Refining a nanobody against a DUF2384 protein

The target is a DUF2384 domain-containing protein from Gammaproteobacteria, possibly a single domain of it: MNNTNIISDYMNDTEFTPKKTEGALNVALNILDKWSLSDDEKHKILGLTQSSTAINVSDIASSASTELQFRLSIIIGLKGDLRAATSSNELMSNWLKRPLSNGETPLEVLSSDDYDKMLSLRARAKSLAW

The starting nanobody, numbered sequentially along its chain: QVQLVESGGGLVQAGGSLRLSCAASGLTSSSVLLGWFRQAPGKEREFVAAIVWGGRTNYADSVKGRFTISRDNSKNTQYLQMNSLKPEDTAVYYCAALLRSGRNPFEFYDYWGQGTQVTVSS

A model of the two together, with the target as the first chain:
């Protein structure tokens, strides 16, 4: 499957504004904080190139790529999927670090460039609650 | 209005095959995932298979190698091919969809079909 085509097809019918993206980024950062992720982990999951510097939400949102918007959609959606199974942020954080059957962790998938695998994480999270 | 309609269930002898279909109508946004779940009498609903937007598939261990999920994007239809059926596959099979809102890319909704009975006789 072509990774770039997946993002553009998935996001093509979406109405975006910088304001909505800024709101989503703030929500996603709060989610990642509650999952006890480090700044480096947050940067990787968001696909940001800067290491160790503070995230400027307004600047990032004003020039957000389709890839960032897709990653925000995954983070926010995955939180909702996991929330259906548990209210515990600790249990969610533990799930992110527990290897899947192929040896990868959900955290490693989220930090990768395999966007179709990120969607598959949502299927796995839904299977916990359904 | 999103509607999911299953078809293809029925009675089959052990070792046989069935193909379930799930036709979706009223879709106005991209699906995140489409899937099949089943519920046997006296048991909880369990995951069977899912296919995500990009085509990657996920299966419960109990059906790996026997069941295949696929989709036809041109018909808004997904399929579950069930081969080498066993009596323990007897259940009501539900089609499910997780859709992304077209208005807000960060909102999602679950939809369920009404189910189709699959009975595997020994």

All structures here are computed, so every effect on binding is a prediction rather than a measurement.

1. Problem: What does the replacement F108I do in the binder's CDR3 loop? Solution: Predicted affinity decreases sharply. The original Phe108 rests against the target's Gly77 and Arg122. Isoleucine is also hydrophobic but branches close to the backbone, which may be awkward here, although the variant has no reliable pose to check. The starting sequence remains the working design.

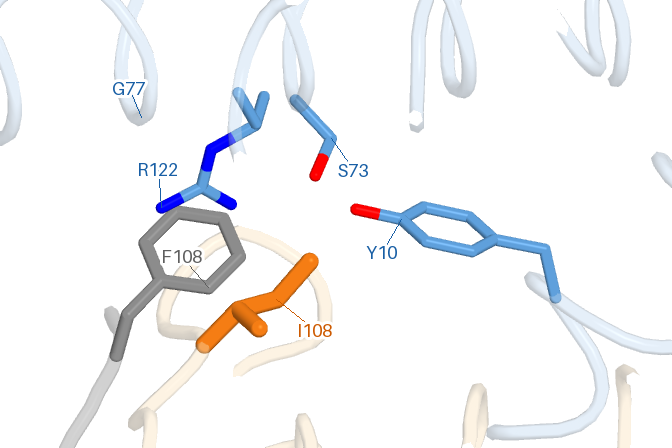
F108I near the target's Gly77 and Arg122, with the old side chain gray, the new one orange and target residues blue. Here and below, any dashes link polar atoms that lie close in one sampled model; the text follows the consensus of the predictions, so the two can differ.

2. Problem: How does F108L fare at the same position? Solution: Again, predicted affinity decreases steeply. Leucine branches farther out than isoleucine, yet the model cannot place this binder with confidence either. In this sequence, hydrophobicity alone does not seem to substitute for the ring lying against the target's Gly77 and Arg122. Phe108 stays.

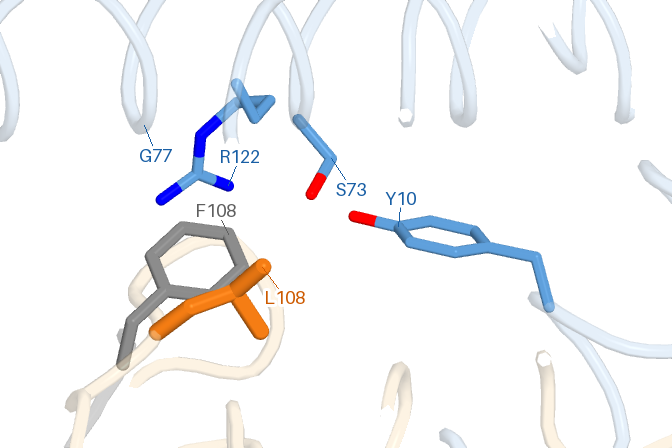
F108L with the target's Tyr10, Ser73, Gly77 and Arg122.

3. Problem: What happens when S31D, N58Y and F106Y are made together? Solution: A large decrease in predicted affinity rules out the set. In the working design, Ser31 in CDR1 has no lasting contact, Asn58 in CDR2 hydrogen-bonds to the target's Ser120, and Phe106 in CDR3 nestles among the target's Phe16, Ala24, Leu72, Ser73 and Ile76. An added hydroxyl could be costly in that largely nonpolar patch, but with no dependable pose and simultaneous replacements, the cause is open.

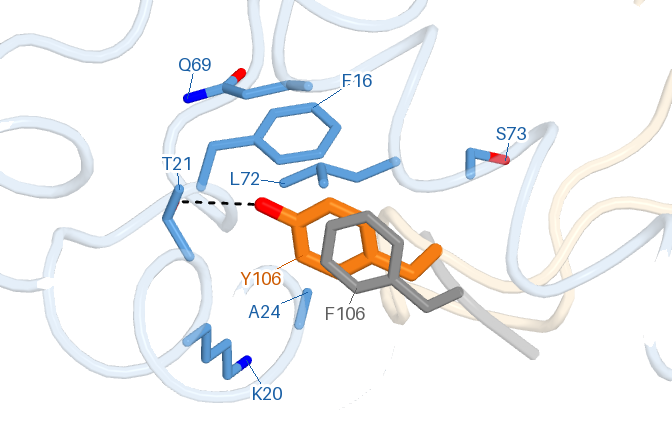
F106Y among the target's Phe16, Ala24, Leu72 and Ser73.

4. Problem: What about a small polar side chain, with F108S? Solution: Predicted affinity is essentially unchanged. Ser108 gives up the ring's packing and hydrogen-bonds to the target's Arg122, while the binder's Phe106 picks up a contact with the target's Gln69. These gains may offset the loss, so an aromatic ring appears dispensable. With no advantage, the replacement is not adopted.

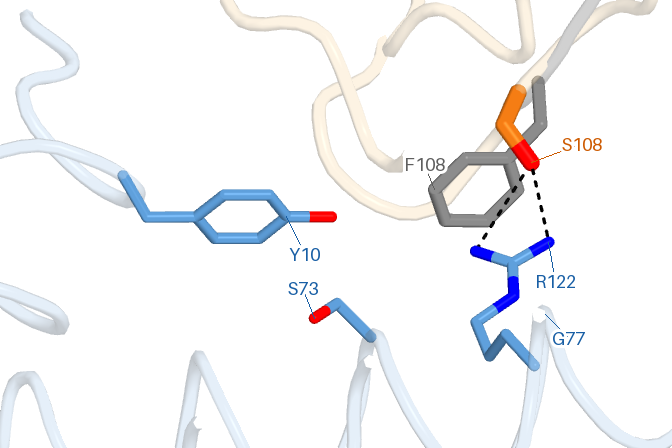
F108S beside the target's Gly77 and Arg122.

5. Problem: How does the binder respond to S29G, G54L and L98T? Solution: Its predicted affinity decreases greatly. Beforehand, Ser29 in CDR1 grazes the target's Asp13, Gly54 in CDR2 makes a backbone hydrogen bond to the target's Asp116, and Leu98 in CDR3 leans on the target's Lys126. The replacements could alter loop flexibility and reduce packing, but no convincing complex emerges to separate their effects. None is kept.

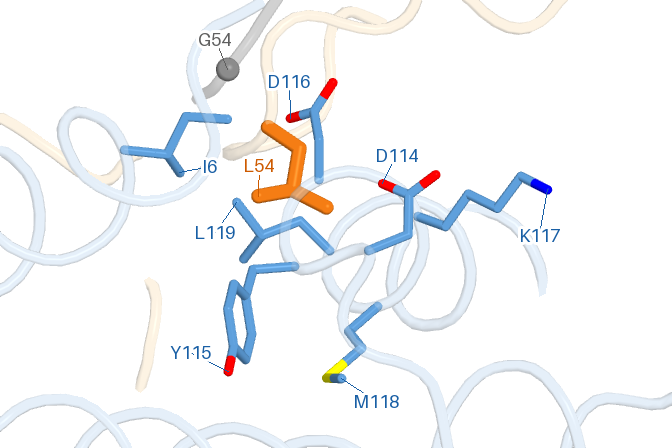
G54L near the target's Ile6, Asp116 and Leu119, with the variant laid onto the earlier design's pose.

6. Problem: What comes of combining V52I, R103Y and F106L? Solution: The result is a steep decrease in predicted affinity, and the set is dropped. The binder's Val52, in CDR2, normally touches the target's Leu119, and Arg103, in CDR3, has a backbone hydrogen bond to the target's Lys20. Leucine might fill the patch around the binder's position 106 less fully than phenylalanine. That is only a guess, since the pose is uncertain and the other replacements could be responsible.

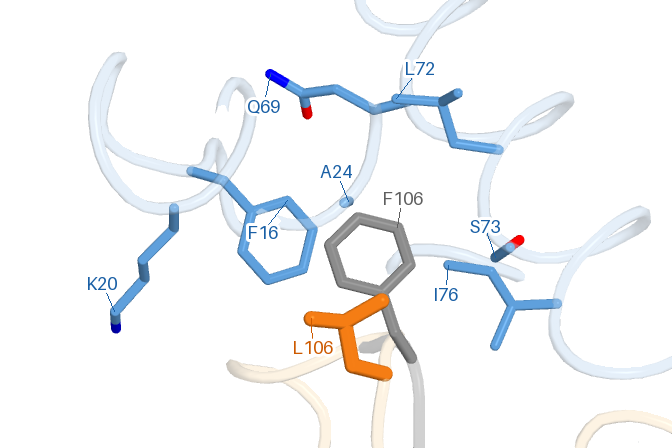
F106L with the target's Phe16, Ala24, Leu72 and Ile76.

7. Problem: Where does F108Q leave the binder? Solution: Predicted affinity decreases, and Phe108 is retained. Like serine, Gln108 trades the ring's packing for a hydrogen bond to the target's Arg122, and the binder's Pro105 gains a contact with the target's Met11. The contacts do not explain why glutamine fares worse, though holding a longer, more flexible side chain still may cost more.

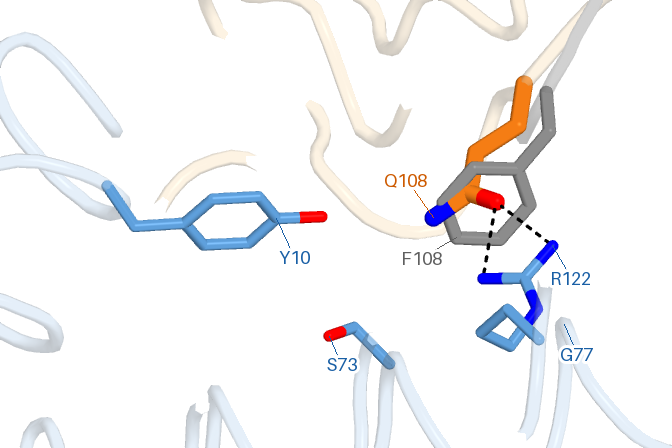
F108Q alongside the target's Ser73, Gly77 and Arg122.

8. Problem: What is the joint effect of S31R, V52A and G102P? Solution: Predicted affinity decreases by a wide margin. Ser31 has no regular contact to lose, but alanine shortens the side chain that meets the target's Leu119. Proline stiffens CDR3 where Gly102 brushes the target's Thr14. Either could matter, as could the arginine, and there is no trustworthy pose to decide among them. The working design stands.

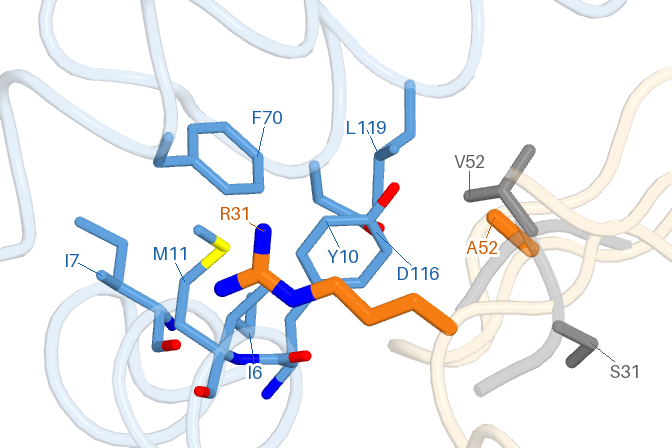
V52A and S31R near the target's Ile6, Tyr10 and Leu119, with the variant laid onto the earlier design's pose.

9. Problem: How is a positive charge received, with F108R? Solution: There is a large decrease in predicted affinity, so the replacement is discarded. The binder's Phe108 lies against the target's Arg122, and an arginine there would bring like charges together. Repulsion is plausible, but the modeled placement is too uncertain to confirm it.

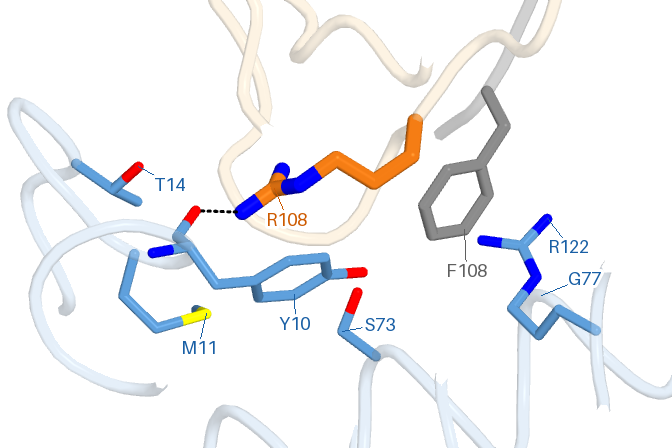
F108R with the target's Tyr10, Gly77 and Arg122.

10. Problem: What does S31K do in CDR1? Solution: Predicted affinity increases, and this variant becomes the working design. Neither Ser31 nor Lys31 holds a persistent contact with the target, and the new packing is elsewhere, between the binder's Pro105 and the target's Met11. Lysine may be attracted to the target's acidic Asp9 and Asp13 from a distance, but direct contacts do not account for the gain.

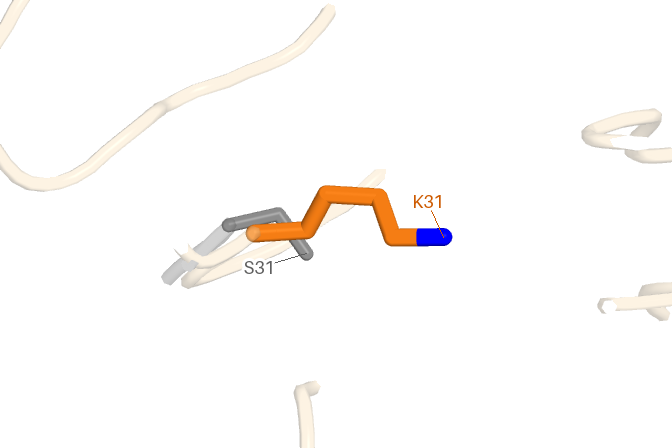
S31K, with no target residue close enough to be drawn.

11. Problem: With Lys31 in place, what does F108R do? Solution: Once more, predicted affinity decreases sharply and Phe108 stays. The ring's packing on the target's Gly77 and Arg122 gives way to a model with no settled pose. The repeat supports the idea that a long, positive side chain is a poor neighbor for that arginine.

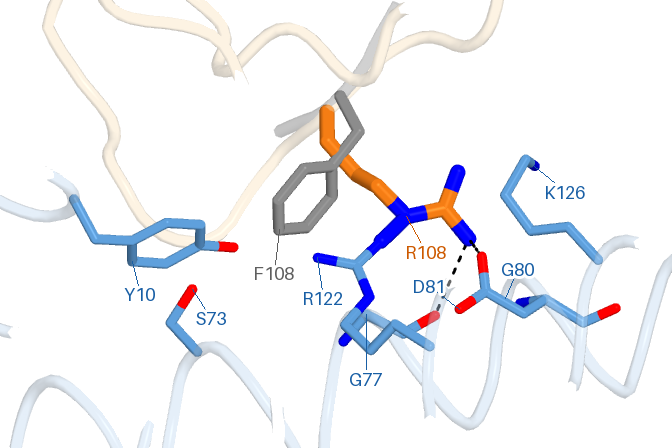
F108R amid the target's Gly77, Asp81, Arg122 and Lys126.

12. Problem: What follows from N58D in CDR2? Solution: An increase in predicted affinity brings Asp58 into the working design. Asn58 hydrogen-bonds to the target's Ser120 and touches Ala123, whereas Asp58 packs against Ser120 and forms a salt bridge with the target's Arg124. Aspartate keeps nearly the same shape while adding a complementary charge, a likely source of the gain. The binder's Lys31 also engages now, hydrogen-bonding to the target's Asn12 and the backbone of Asp9, and resting on Tyr10.

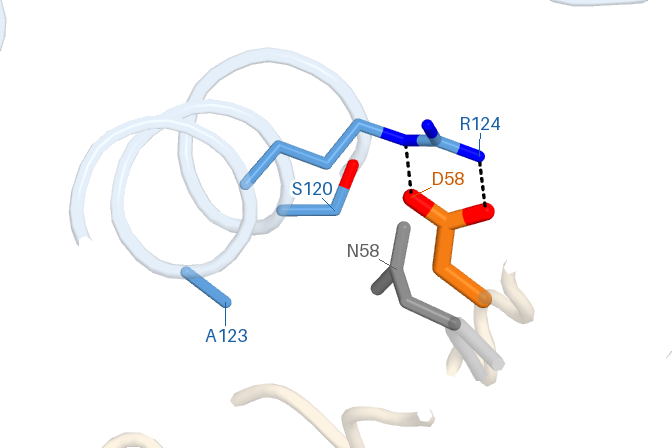
N58D next to the target's Ser120, Ala123 and Arg124.

13. Problem: How does a charge reversal in CDR3, R100D, play out? Solution: Predicted affinity holds about level, and Arg100 is kept. The arginine packs against the target's Tyr10, hydrogen-bonds to its backbone and pairs with the target's Asp13, while Asp100 makes no lasting contact. Meanwhile the binder's Lys31 exchanges its earlier contacts for a salt bridge to the target's Asp9, and the binder's Trp53 hydrogen-bonds to that same aspartate. This rearrangement may compensate for the loss.

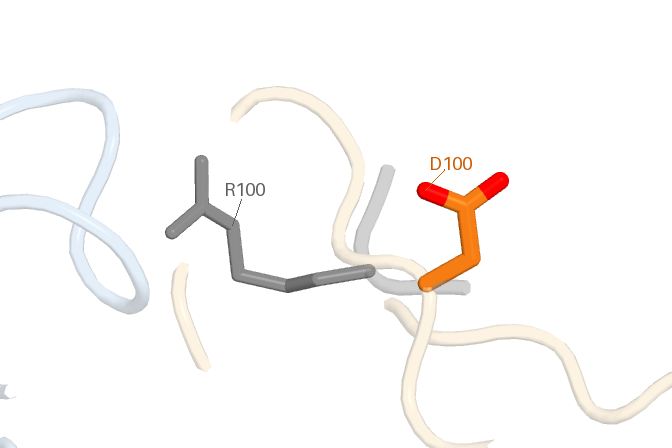
R100D with the old binder laid onto the new pose and no target residue near enough to be drawn.

14. Problem: What do K31S, D58N and E107T do together? Solution: Predicted affinity decreases heavily, so all are rejected. Ser31 merely skims the target's Tyr10, without the lysine's hydrogen bonds, and Asn58 loses the salt bridge to the target's Arg124. Position 107 in CDR3 has no stable contact either way. The binder's framework shifts too, with Glu44 leaving the target's Leu128 and Ala129. Undoing the earlier gains probably explains much of the drop, although E107T may contribute.

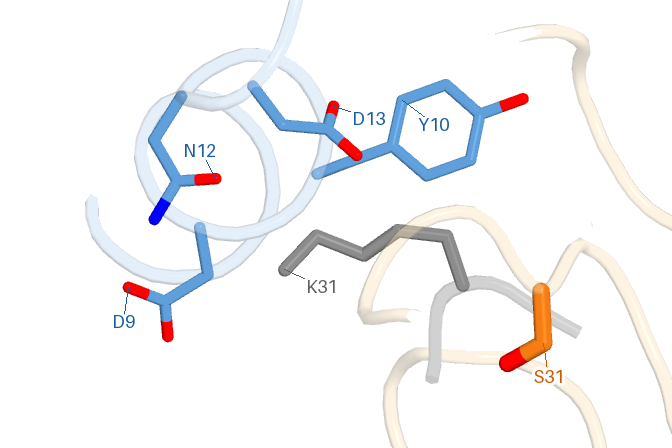
K31S near the target's Asp9, Tyr10, Asn12 and Asp13.

15. Problem: What is the effect of G54R in CDR2? Solution: Predicted affinity barely moves. Gly54 has no consistent contact in the working design, while Arg54 forms a salt bridge with the target's Asp116, touches Ile6 and hydrogen-bonds to the backbone of Thr4. However, the binder's Lys31 loses the target's Tyr10 and Asn12, and its Val52 leaves the target's Ser120. Gains and losses appear to cancel, and glycine remains.

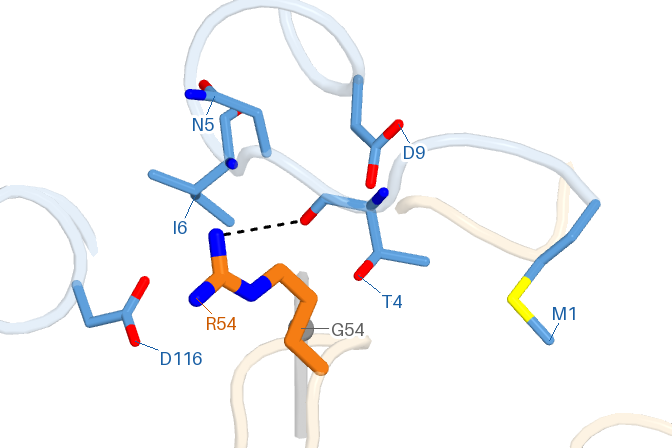
G54R with the target's Thr4, Ile6 and Asp116.

16. Problem: How do L33I, R56T and F108L perform as a set? Solution: Predicted affinity increases, and all are carried forward. In CDR1, Ile33 keeps the contact with the target's Leu119 but lets go of Ala123. In CDR2, Arg56 pairs with the target's Asp114 and Asp116 yet sits close to its positive Lys117. Thr56 hydrogen-bonds to Asp116 and still packs against Lys117, perhaps relieving repulsion. Leu108 keeps the target's Arg122 and swaps Ser73 and Gly77 for Tyr10, while the binder's Lys31 shifts to a salt bridge with the target's Asp9. No single replacement can take the credit. Since F108L alone fares badly in round 2, its effect seems to depend on the surrounding sequence.

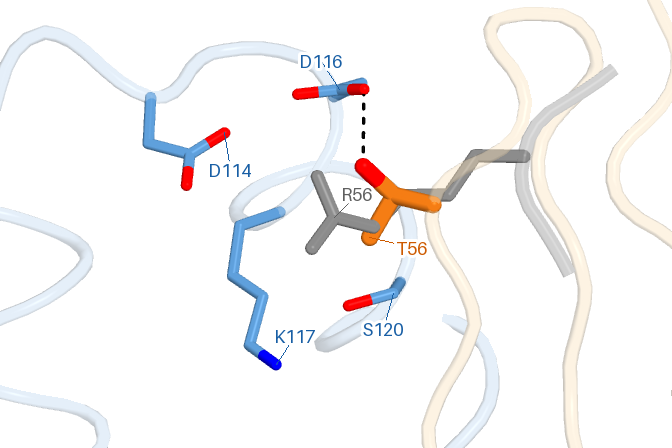
R56T among the target's Asp114, Asp116, Lys117 and Ser120.

The best design overall comes from round 16. It carries S31K, L33I, R56T, N58D and F108L, with a confidently modeled interface and a large increase in predicted affinity over the start.

Final sequence: QVQLVESGGGLVQAGGSLRLSCAASGLTSSKVILGWFRQAPGKEREFVAAIVWGGTTDYADSVKGRFTISRDNSKNTQYLQMNSLKPEDTAVYYCAALLRSGRNPFELYDYWGQGTQVTVSS

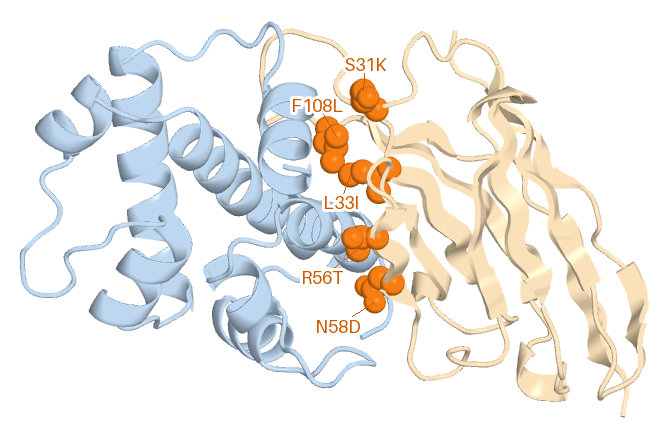
The whole final complex, with the target pale blue, the binder pale orange and side chains that differ from the start as orange spheres.

For this target, the predictions favor well-placed charges around a hydrophobic center. The clearest evidence is for lysine at binder position 31, which ends up by the target's Asp9, and aspartate at 58, opposite its Arg124. The binder's Asp110 adds a salt bridge to the target's Lys126, and a small, neutral threonine at 56 appears to suit the mixed charges of the target's Asp116 and Lys117.

The modeled packing rests on the binder's Phe106 against the target's Phe16, Ala24 and Ile76, and on its Ile33, Val52 and Trp53 around the target's Leu119. Framework residues Phe37, Glu44 and Phe47 cover the target's C-terminal stretch. Phe106 and Val52 look worth preserving, though they are only ever replaced in combination with other residues.

At binder position 108, the predictions allow phenylalanine, serine or, in the final sequence, leucine. They argue against arginine there in particular, and also against isoleucine and glutamine. They give no reason to add a salt bridge for its own sake, since Arg54 makes one without any net predicted gain.